# Substitutions in a minibinder against the Jasminevirus minor tail protein

Target, the minor tail protein of Jasminevirus (possibly a single domain): MPTPTPNLLLQKAAAGENYDLDLTNENLDKIDAAVGNRLRLDDPFGHIGRTAGFQTINGVDVGVIITAAQELRGMVFETSSAGRLVIPKTGKYEIRTKIYATGGAAAKFGGGAFVNSVPIVGTTSVSWKGDTNDYITHTTVTYDLNENDRIGLGMTFTSSTWGTDGYNGSWLEVKYVGEVS

Starting binder, 67 residues: SPDFDVDELYARAVAHVQAKQTEDPNWKPSPEMRDAIEELYDMSFDGSDDEERIQSAYDVVEANLGQ

In silico complex, binder last:
Amino acid sequence: MPTPTPNLLLQKAAAGENYDLDLTNENLDKIDAAVGNRLRLDDPFGHIGRTAGFQTINGVDVGVIITAAQELRGMVFETSSAGRLVIPKTGKYEIRTKIYATGGAAAKFGGGAFVNSVPIVGTTSVSWKGDTNDYITHTTVTYDLNENDRIGLGMTFTSSTWGTDGYNGSWLEVKYVGEVS
Amino acid sequence: SPDFDVDELYARAVAHVQAKQTEDPNWKPSPEMRDAIEELYDMSFDGSDDEERIQSAYDVVEANLGQ
């Protein structure tokens, strides 16, 4: 009995063996799956952000109003609830955010991704803006999402006069990275 | 405006969901609770004071907070 191939474990015929259609088809299915997985440029991805205008953030867990969907692959951008990505299939996702804080007062600020209008537990950035300078922070989490989950961007700012601006842009990016097992 | 504080109700609902998800990261609120939270989020954001909308969200949230 010949040893299968080392990577895809394709079955080899023995010398003198007759053609076996089922064996051949099984090997072709393994090859098709392997090549398809390496060339899957259609995995869900979305990048949305605030690209224009100032938004006052005065409170806790305030949605950042998204003004642009810069890249969508298999995801739908909905403008409701300050703007969000609709997840097309259940899976494991990498969720990345950029939070841009601008304003003239010292303040605490935070932000991160929301699932169905609820901040993802344990992923909200918290920073101190100690002066009038602009500040940027990022969050990253790998998180299991279900089909039709809505992913948005939210921000907390303890100063009532300032917020976020499209000039340096706050954004949210969601990328499929695998199945939930 | 109704006497309800939409922002407070939203915060209570969020705290409940986050507590459940701290215990079980795969826990998800019911579709009714999810929709109620989204309504509260939208109302807080756009300043709506539709009493019927607020009452509907309040009823769903209170039922789920009792779980």

All structures and changes in binding described here are computed predictions, not measurements.

## 1. E38→D, Y41→T, F45→N

All three positions lie in binder helix 2. E38 forms a salt bridge with target R84 and touches N116. Y41 rests against target G63, S81, F114 and S117, hydrogen-bonding to the G63 backbone, while F45 covers target I65 and A82.

The variant's predicted bond with the target is far weaker than the starting design's, and no reliable pose emerges. Trading two rings for small polar groups plausibly removes too much packing, though the substitutions are not separated here.

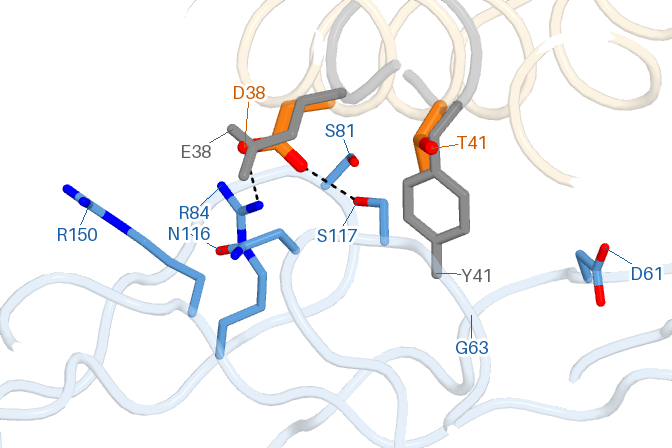
Y41→T and E38→D near target G63, S81, R84 and S117, with old side chains gray, new ones orange and target residues blue. Here and below, any dashes link polar atoms that lie close in one sampled model; some don't hold up in repeat predictions, and the text doesn't count them.

## 2. F45→V

Binder F45, which lies against target I65 and A82, changes alone. Judged against the starting design, still the current lead, the variant's modelled hold is looser, and its placement is uncertain. Valine is nonpolar too but covers less surface, which may matter with these neighboring residues.

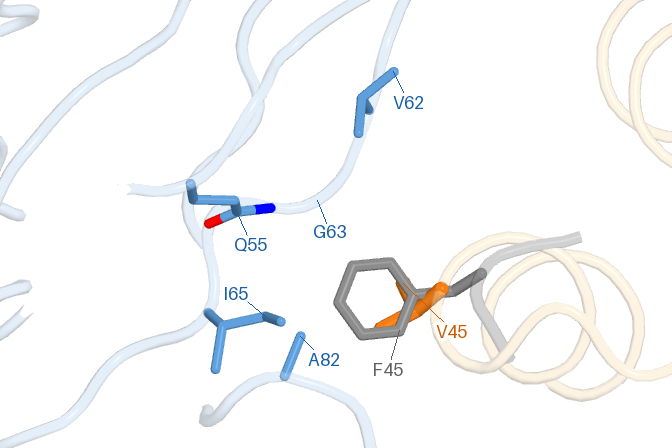
F45→V beside target G63, I65 and A82.

## 3. E38→D, Y41→F

Binder E38 pairs with target R84, and binder Y41 offers both its ring and a hydrogen bond to target G63. The predicted effect on binding is favorable, and this variant becomes the current lead.

The shorter D38 keeps the salt bridge and adds a hydrogen bond to target S117. F41 gives up the hydrogen bond but retains all the packing, suggesting that the ring matters more than the hydroxyl. Either substitution could account for the gain.

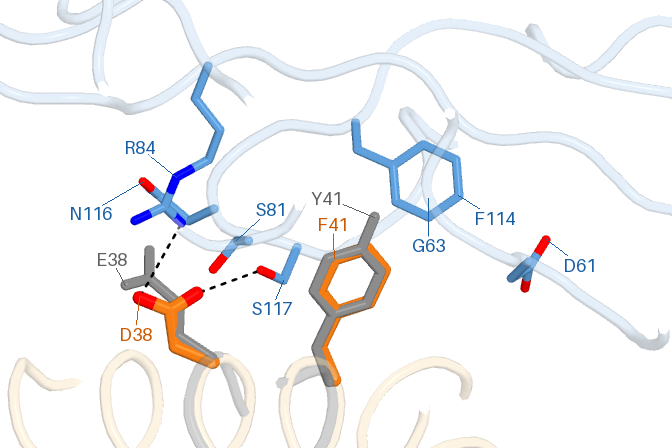
Y41→F and E38→D among target G63, S81, R84, F114 and S117.

## 4. F4→Y, T22→A, F41→H

Binder F4, in a loop, has no lasting contact with the target. T22, in helix 1, grazes target V121, and F41 occupies the patch around target F114.

Predicted affinity falls far below that of the current lead, with no dependable pose. The smaller, more polar ring of H41 is the natural suspect, since the other two positions are peripheral.

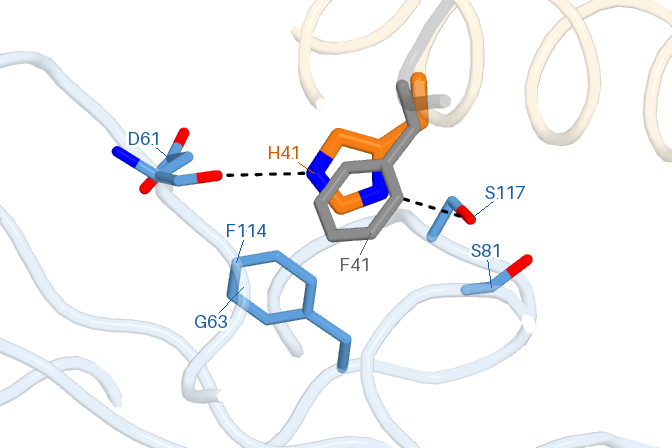
F41→H near target G63, S81, F114 and S117.

## 5. V14→Q, F41→Q, F45→Y

V14, in binder helix 1, sits against target V118 and P119. Binder F41 lies by target F114, and F45 covers target G63, I65 and A82.

The variant is predicted to be a much poorer binder than the current lead and cannot be placed with confidence. Each substitution brings a polar group into a packing contact, where shedding water is probably costly.

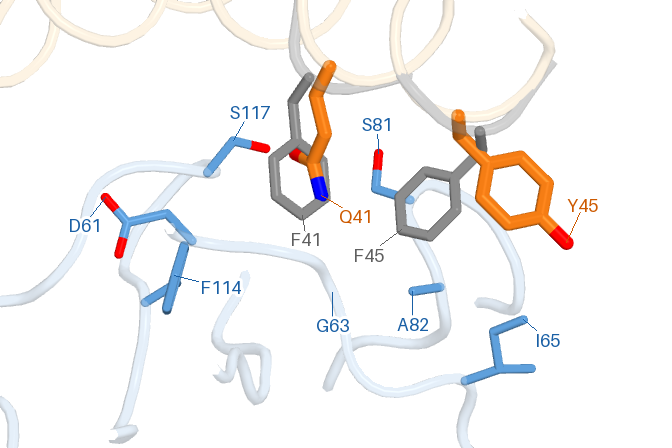
F41→Q and F45→Y, laid onto the current lead's pose, near target G63, I65, A82 and F114.

## 6. R34→P

R34, in binder helix 2, leans on target N116. This single substitution sharply impairs predicted binding and leaves the pose unresolved. Proline lacks a backbone NH and restricts the chain, so it may distort the helix that also presents D38 and F41.

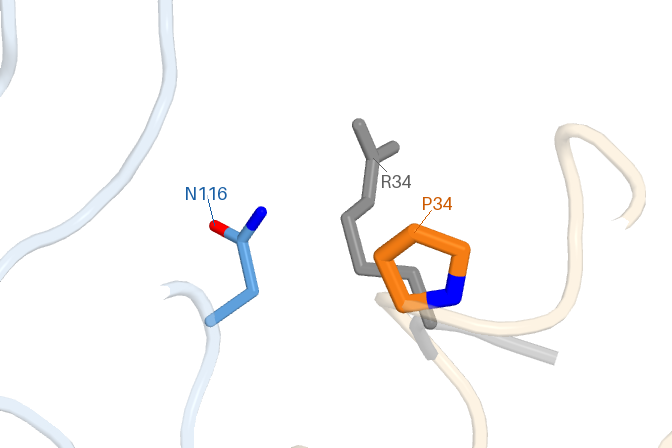
R34→P beside target N116.

## 7. D38→W

Binder D38 makes a salt bridge with target R84 and a hydrogen bond with S117. With tryptophan in its place, the computed bond with the target is far weaker than in the current lead, and no trustworthy pose is found. The large, neutral indole cannot form the salt bridge and probably crowds a site that accommodates either acidic side chain.

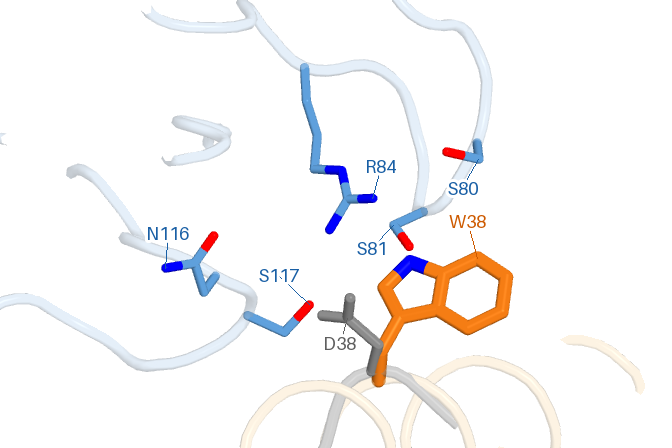
D38→W, laid onto the current lead's pose, near target S81, R84, N116 and S117.

## 8. V17→D, K28→N, F45→H

V17, in binder helix 1, touches target V118. K28, in a binder loop, forms a salt bridge with target D149, and binder F45 rests on target G63, I65 and A82.

The variant's predicted hold is much looser than the current lead's, with no settled pose. A charge now faces a valine, an ion pair is removed and a nonpolar ring turns polar, and any of these could be responsible.

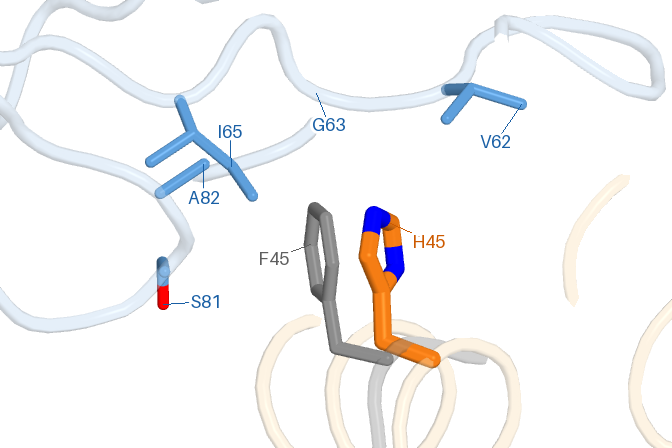
F45→H, laid onto the current lead's pose, near target G63, I65 and A82.

## 9. Y10→F, V14→F

In binder helix 1, Y10 hydrogen-bonds to the backbone of target S117, and V14 fits against target V118 and P119. The computed effect on binding is strongly unfavorable, and the complex is poorly defined. F10 cannot make that hydrogen bond and F14 may be too bulky for its site, but their shares of the loss are unknown.

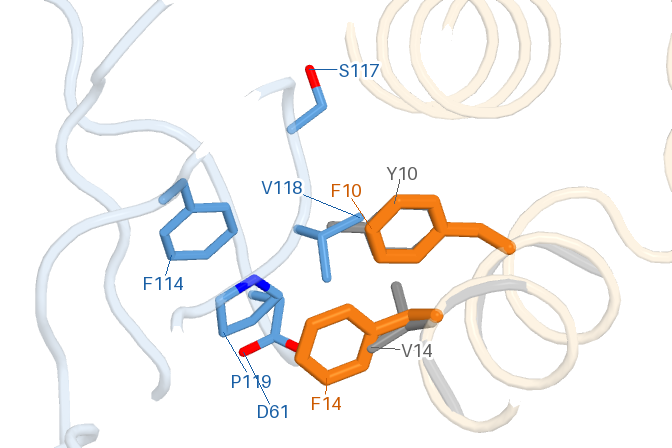
V14→F and Y10→F, laid onto the current lead's pose, near target S117, V118 and P119.

## 10. Q21→Y, R34→Y, F41→Y

Q21, in binder helix 1, only brushes target Y143. Binder R34 contacts target N116, and F41 sits among target G63, S81, F114 and S117.

Expected affinity drops steeply, and no convincing pose remains. Because Y41 is accommodated in the starting design, suspicion falls more on the new rings at 21 and 34, although neither is tested alone.

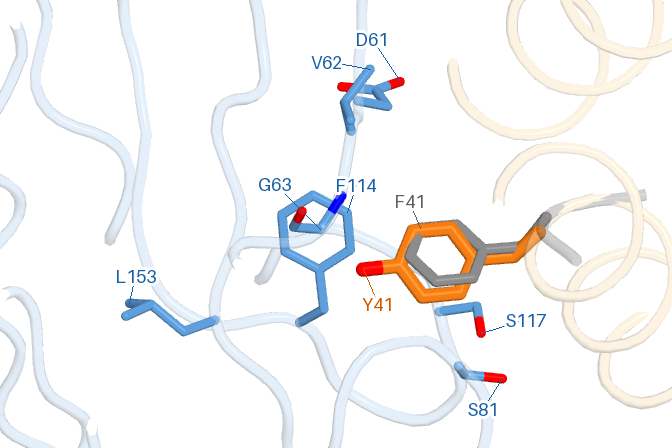
F41→Y near target G63, S81, F114 and S117.

## 11. S44→Q

S44, in binder helix 2, makes no consistent contact with the target. The variant is predicted to be a better binder than the current lead and takes its place.

Q44 lies against target V62 and hydrogen-bonds to the backbone of G63. The longer side chain apparently spans a gap that serine cannot, bringing an amide to the exposed backbone of this target loop.

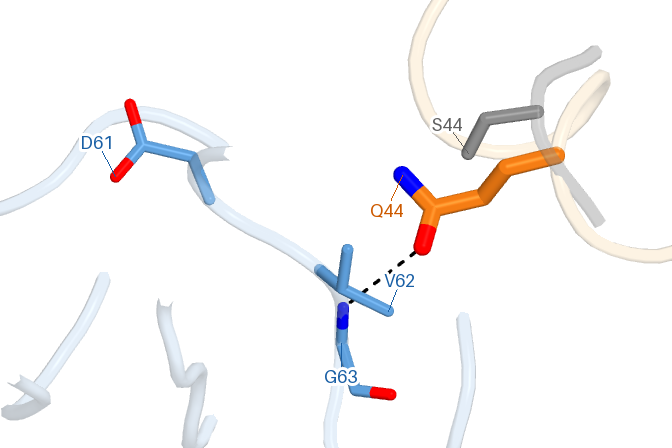
S44→Q beside target D61, V62 and G63.

## 12. Y10→F, G66→D

In the current lead, binder Y10 touches target D61 and hydrogen-bonds to the S117 backbone. G66, in binder helix 3, has no regular target contact.

The pair severely impairs modelled binding, leaving the binder without a reliable position. Loss of the hydroxyl may contribute in this setting, but an indirect effect of D66 cannot be excluded.

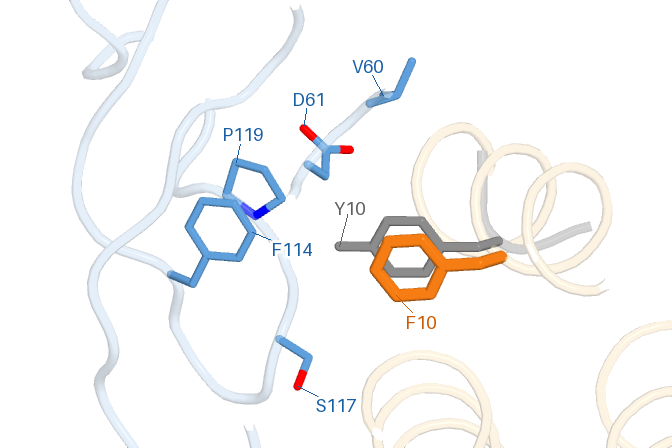
Y10→F near target V60, D61 and S117.

## 13. V14→K, Q21→M, D42→R

Binder V14 meets target V118 and P119, while Q21 skims target V121 and Y143. D42, in binder helix 2, rests on target S81 and hydrogen-bonds to it.

The predicted bond is far weaker than in the current lead, and the pose is uncertain. K14 brings a charge to a nonpolar patch, and R42 replaces a short hydrogen-bond acceptor with a long cation. Both are plausible causes.

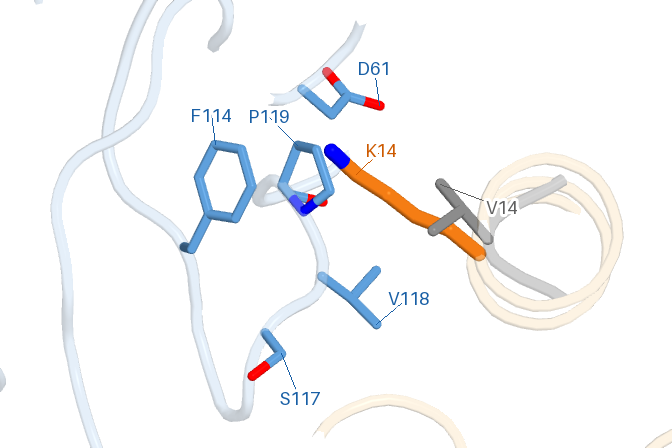
V14→K, laid onto the current lead's pose, near target S117, V118 and P119.

## 14. P2→V, V14→T

P2, in a binder loop, has no stable target contact, and binder V14 lies against target V118 and P119. Judged against the current lead, the variant's computed hold is much looser.

V2 also stays clear of the target. T14 keeps V118 but loses P119, and binder Q44 loses its hydrogen bond to target G63. Binder Q18 gains contact with target V118, while R34 hydrogen-bonds to target N116 but comes near the like charge of target R150. The interface seems to shift, though the contacts do not show which substitution drives it.

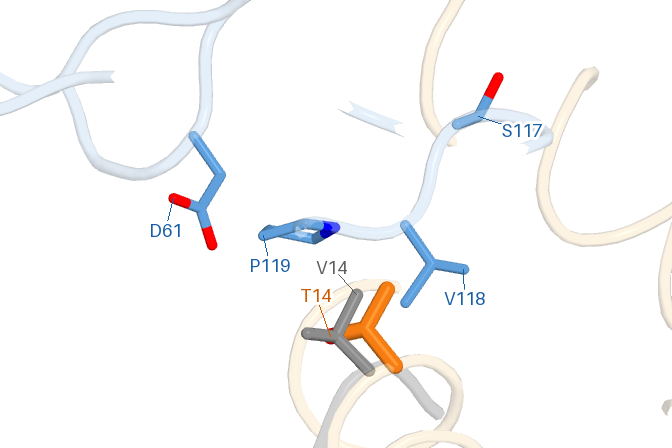
V14→T beside target S117, V118 and P119.

## 15. Y10→F, F45→V

Binder Y10 engages target D61 and the S117 backbone, and binder F45 covers target G63, I65 and A82. The predicted effect on binding is strongly unfavorable.

F10 only grazes target V60, D61 and S117. V45 keeps all the partners of F45, but binder Q44 loses both V62 and its hydrogen bond to G63. With hydrogen bonds gone from both helices, the binder may be insufficiently anchored.

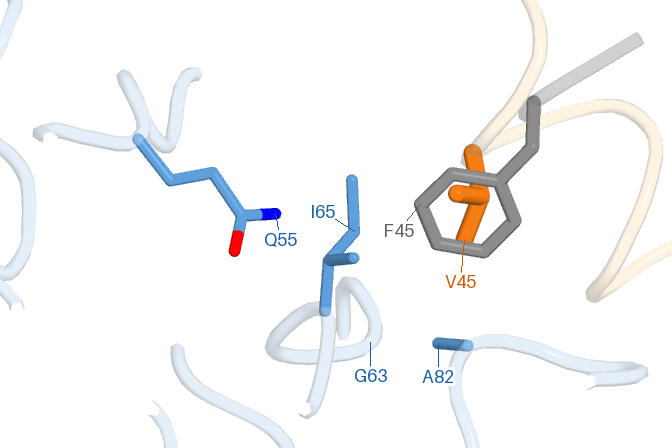
F45→V near target G63, I65 and A82.

## 16. V14→T, F45→V

Binder V14 contacts target V118 and P119, and binder F45 contacts target G63, I65 and A82. Predicted affinity is about level with that of the current lead, which is retained.

T14, similar to valine in shape, keeps both partners this time, while V45 loses A82. Binder Y10 lets go of target D61, and Q44 of V62 and G63. In exchange, binder Q18 reaches target V118, and R34 hydrogen-bonds to target N116 and the N148 backbone. These gains may offset the losses. Both substitutions also occur in variants predicted to bind less well, so context evidently matters.

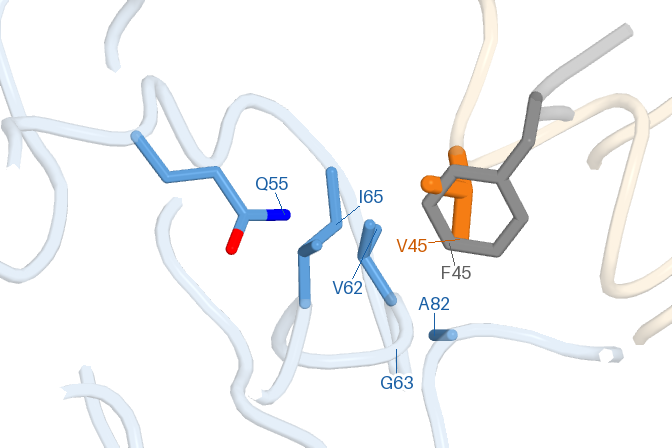
F45→V near target V62, G63, I65 and A82.

## 17. Y10→F, R34→Q, F45→V

Binder Y10 touches target D61 and hydrogen-bonds to the S117 backbone, R34 leans on target N116, and F45 covers target G63, I65 and A82. The variant is predicted to bind better than the current lead and replaces it.

Q34 hydrogen-bonds to the backbone of target N116, V45 keeps the partners of F45, and F10 makes only glancing contact. Binder Q18 gains target V118, F41 gains A82, and Q44 hydrogen-bonds to the V60 backbone while leaving V62. Binder I37 loses target S117 and V118.

This variant differs from variant 15 only by R34→Q, so that substitution accounts for the turnaround in this background. The neutral amide may help both by gripping the backbone and by removing a positive charge from the vicinity of target R150.

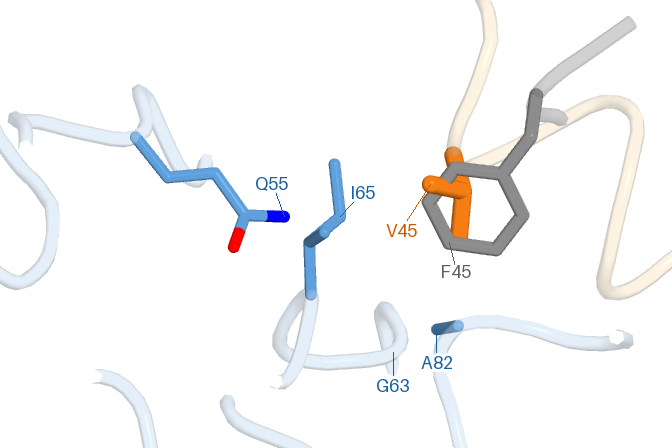
F45→V with target Q55, G63, I65 and A82.

## The final design

Variant 17 is the best overall, with a confidently modelled interface and predicted binding far better than at the start. It carries Y10→F, R34→Q, E38→D, Y41→F, S44→Q and F45→V.

Final sequence: SPDFDVDELFARAVAHVQAKQTEDPNWKPSPEMQDAIDELFDMQVDGSDDEERIQSAYDVVEANLGQ

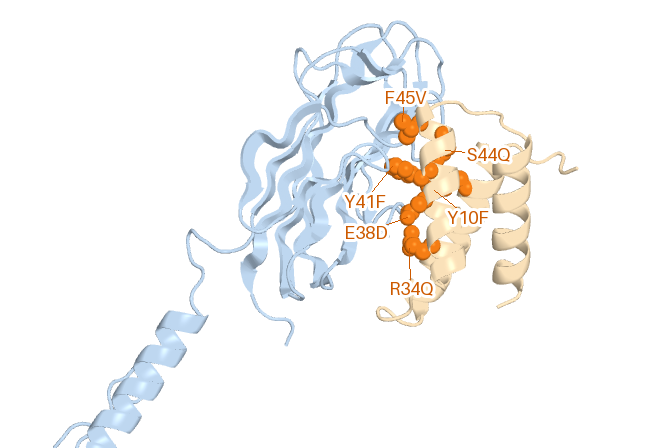
The whole final complex, with the target pale blue, the binder pale orange and side chains that differ from the start as orange spheres.

## What this target wants from a binder

The predictions favor two helices laid against a surface made mostly of target loops. On binder helix 1, compact nonpolar V14 and V17 cover target V118, with V14 also meeting P119. Binder Q18 adds packing and a hydrogen bond to the P119 backbone.

On helix 2, they favor a phenyl ring at 41 against target G63, S81, A82, F114 and S117. Short acids flank it, with binder D38 engaging target R84 and S117, and D42 engaging S81. Glutamines at 34 and 44 reach the backbone of target loops. Position 45 suits a nonpolar side chain over target I65 and A82, although valine there, like phenylalanine at 10, succeeds only in certain combinations.

The clearest things to avoid are proline at 34 and tryptophan at 38. Charged or large residues at 14, aspartate at 17, arginine at 42 and more polar replacements at 41 and 45 also accompany large predicted losses, though always alongside other substitutions.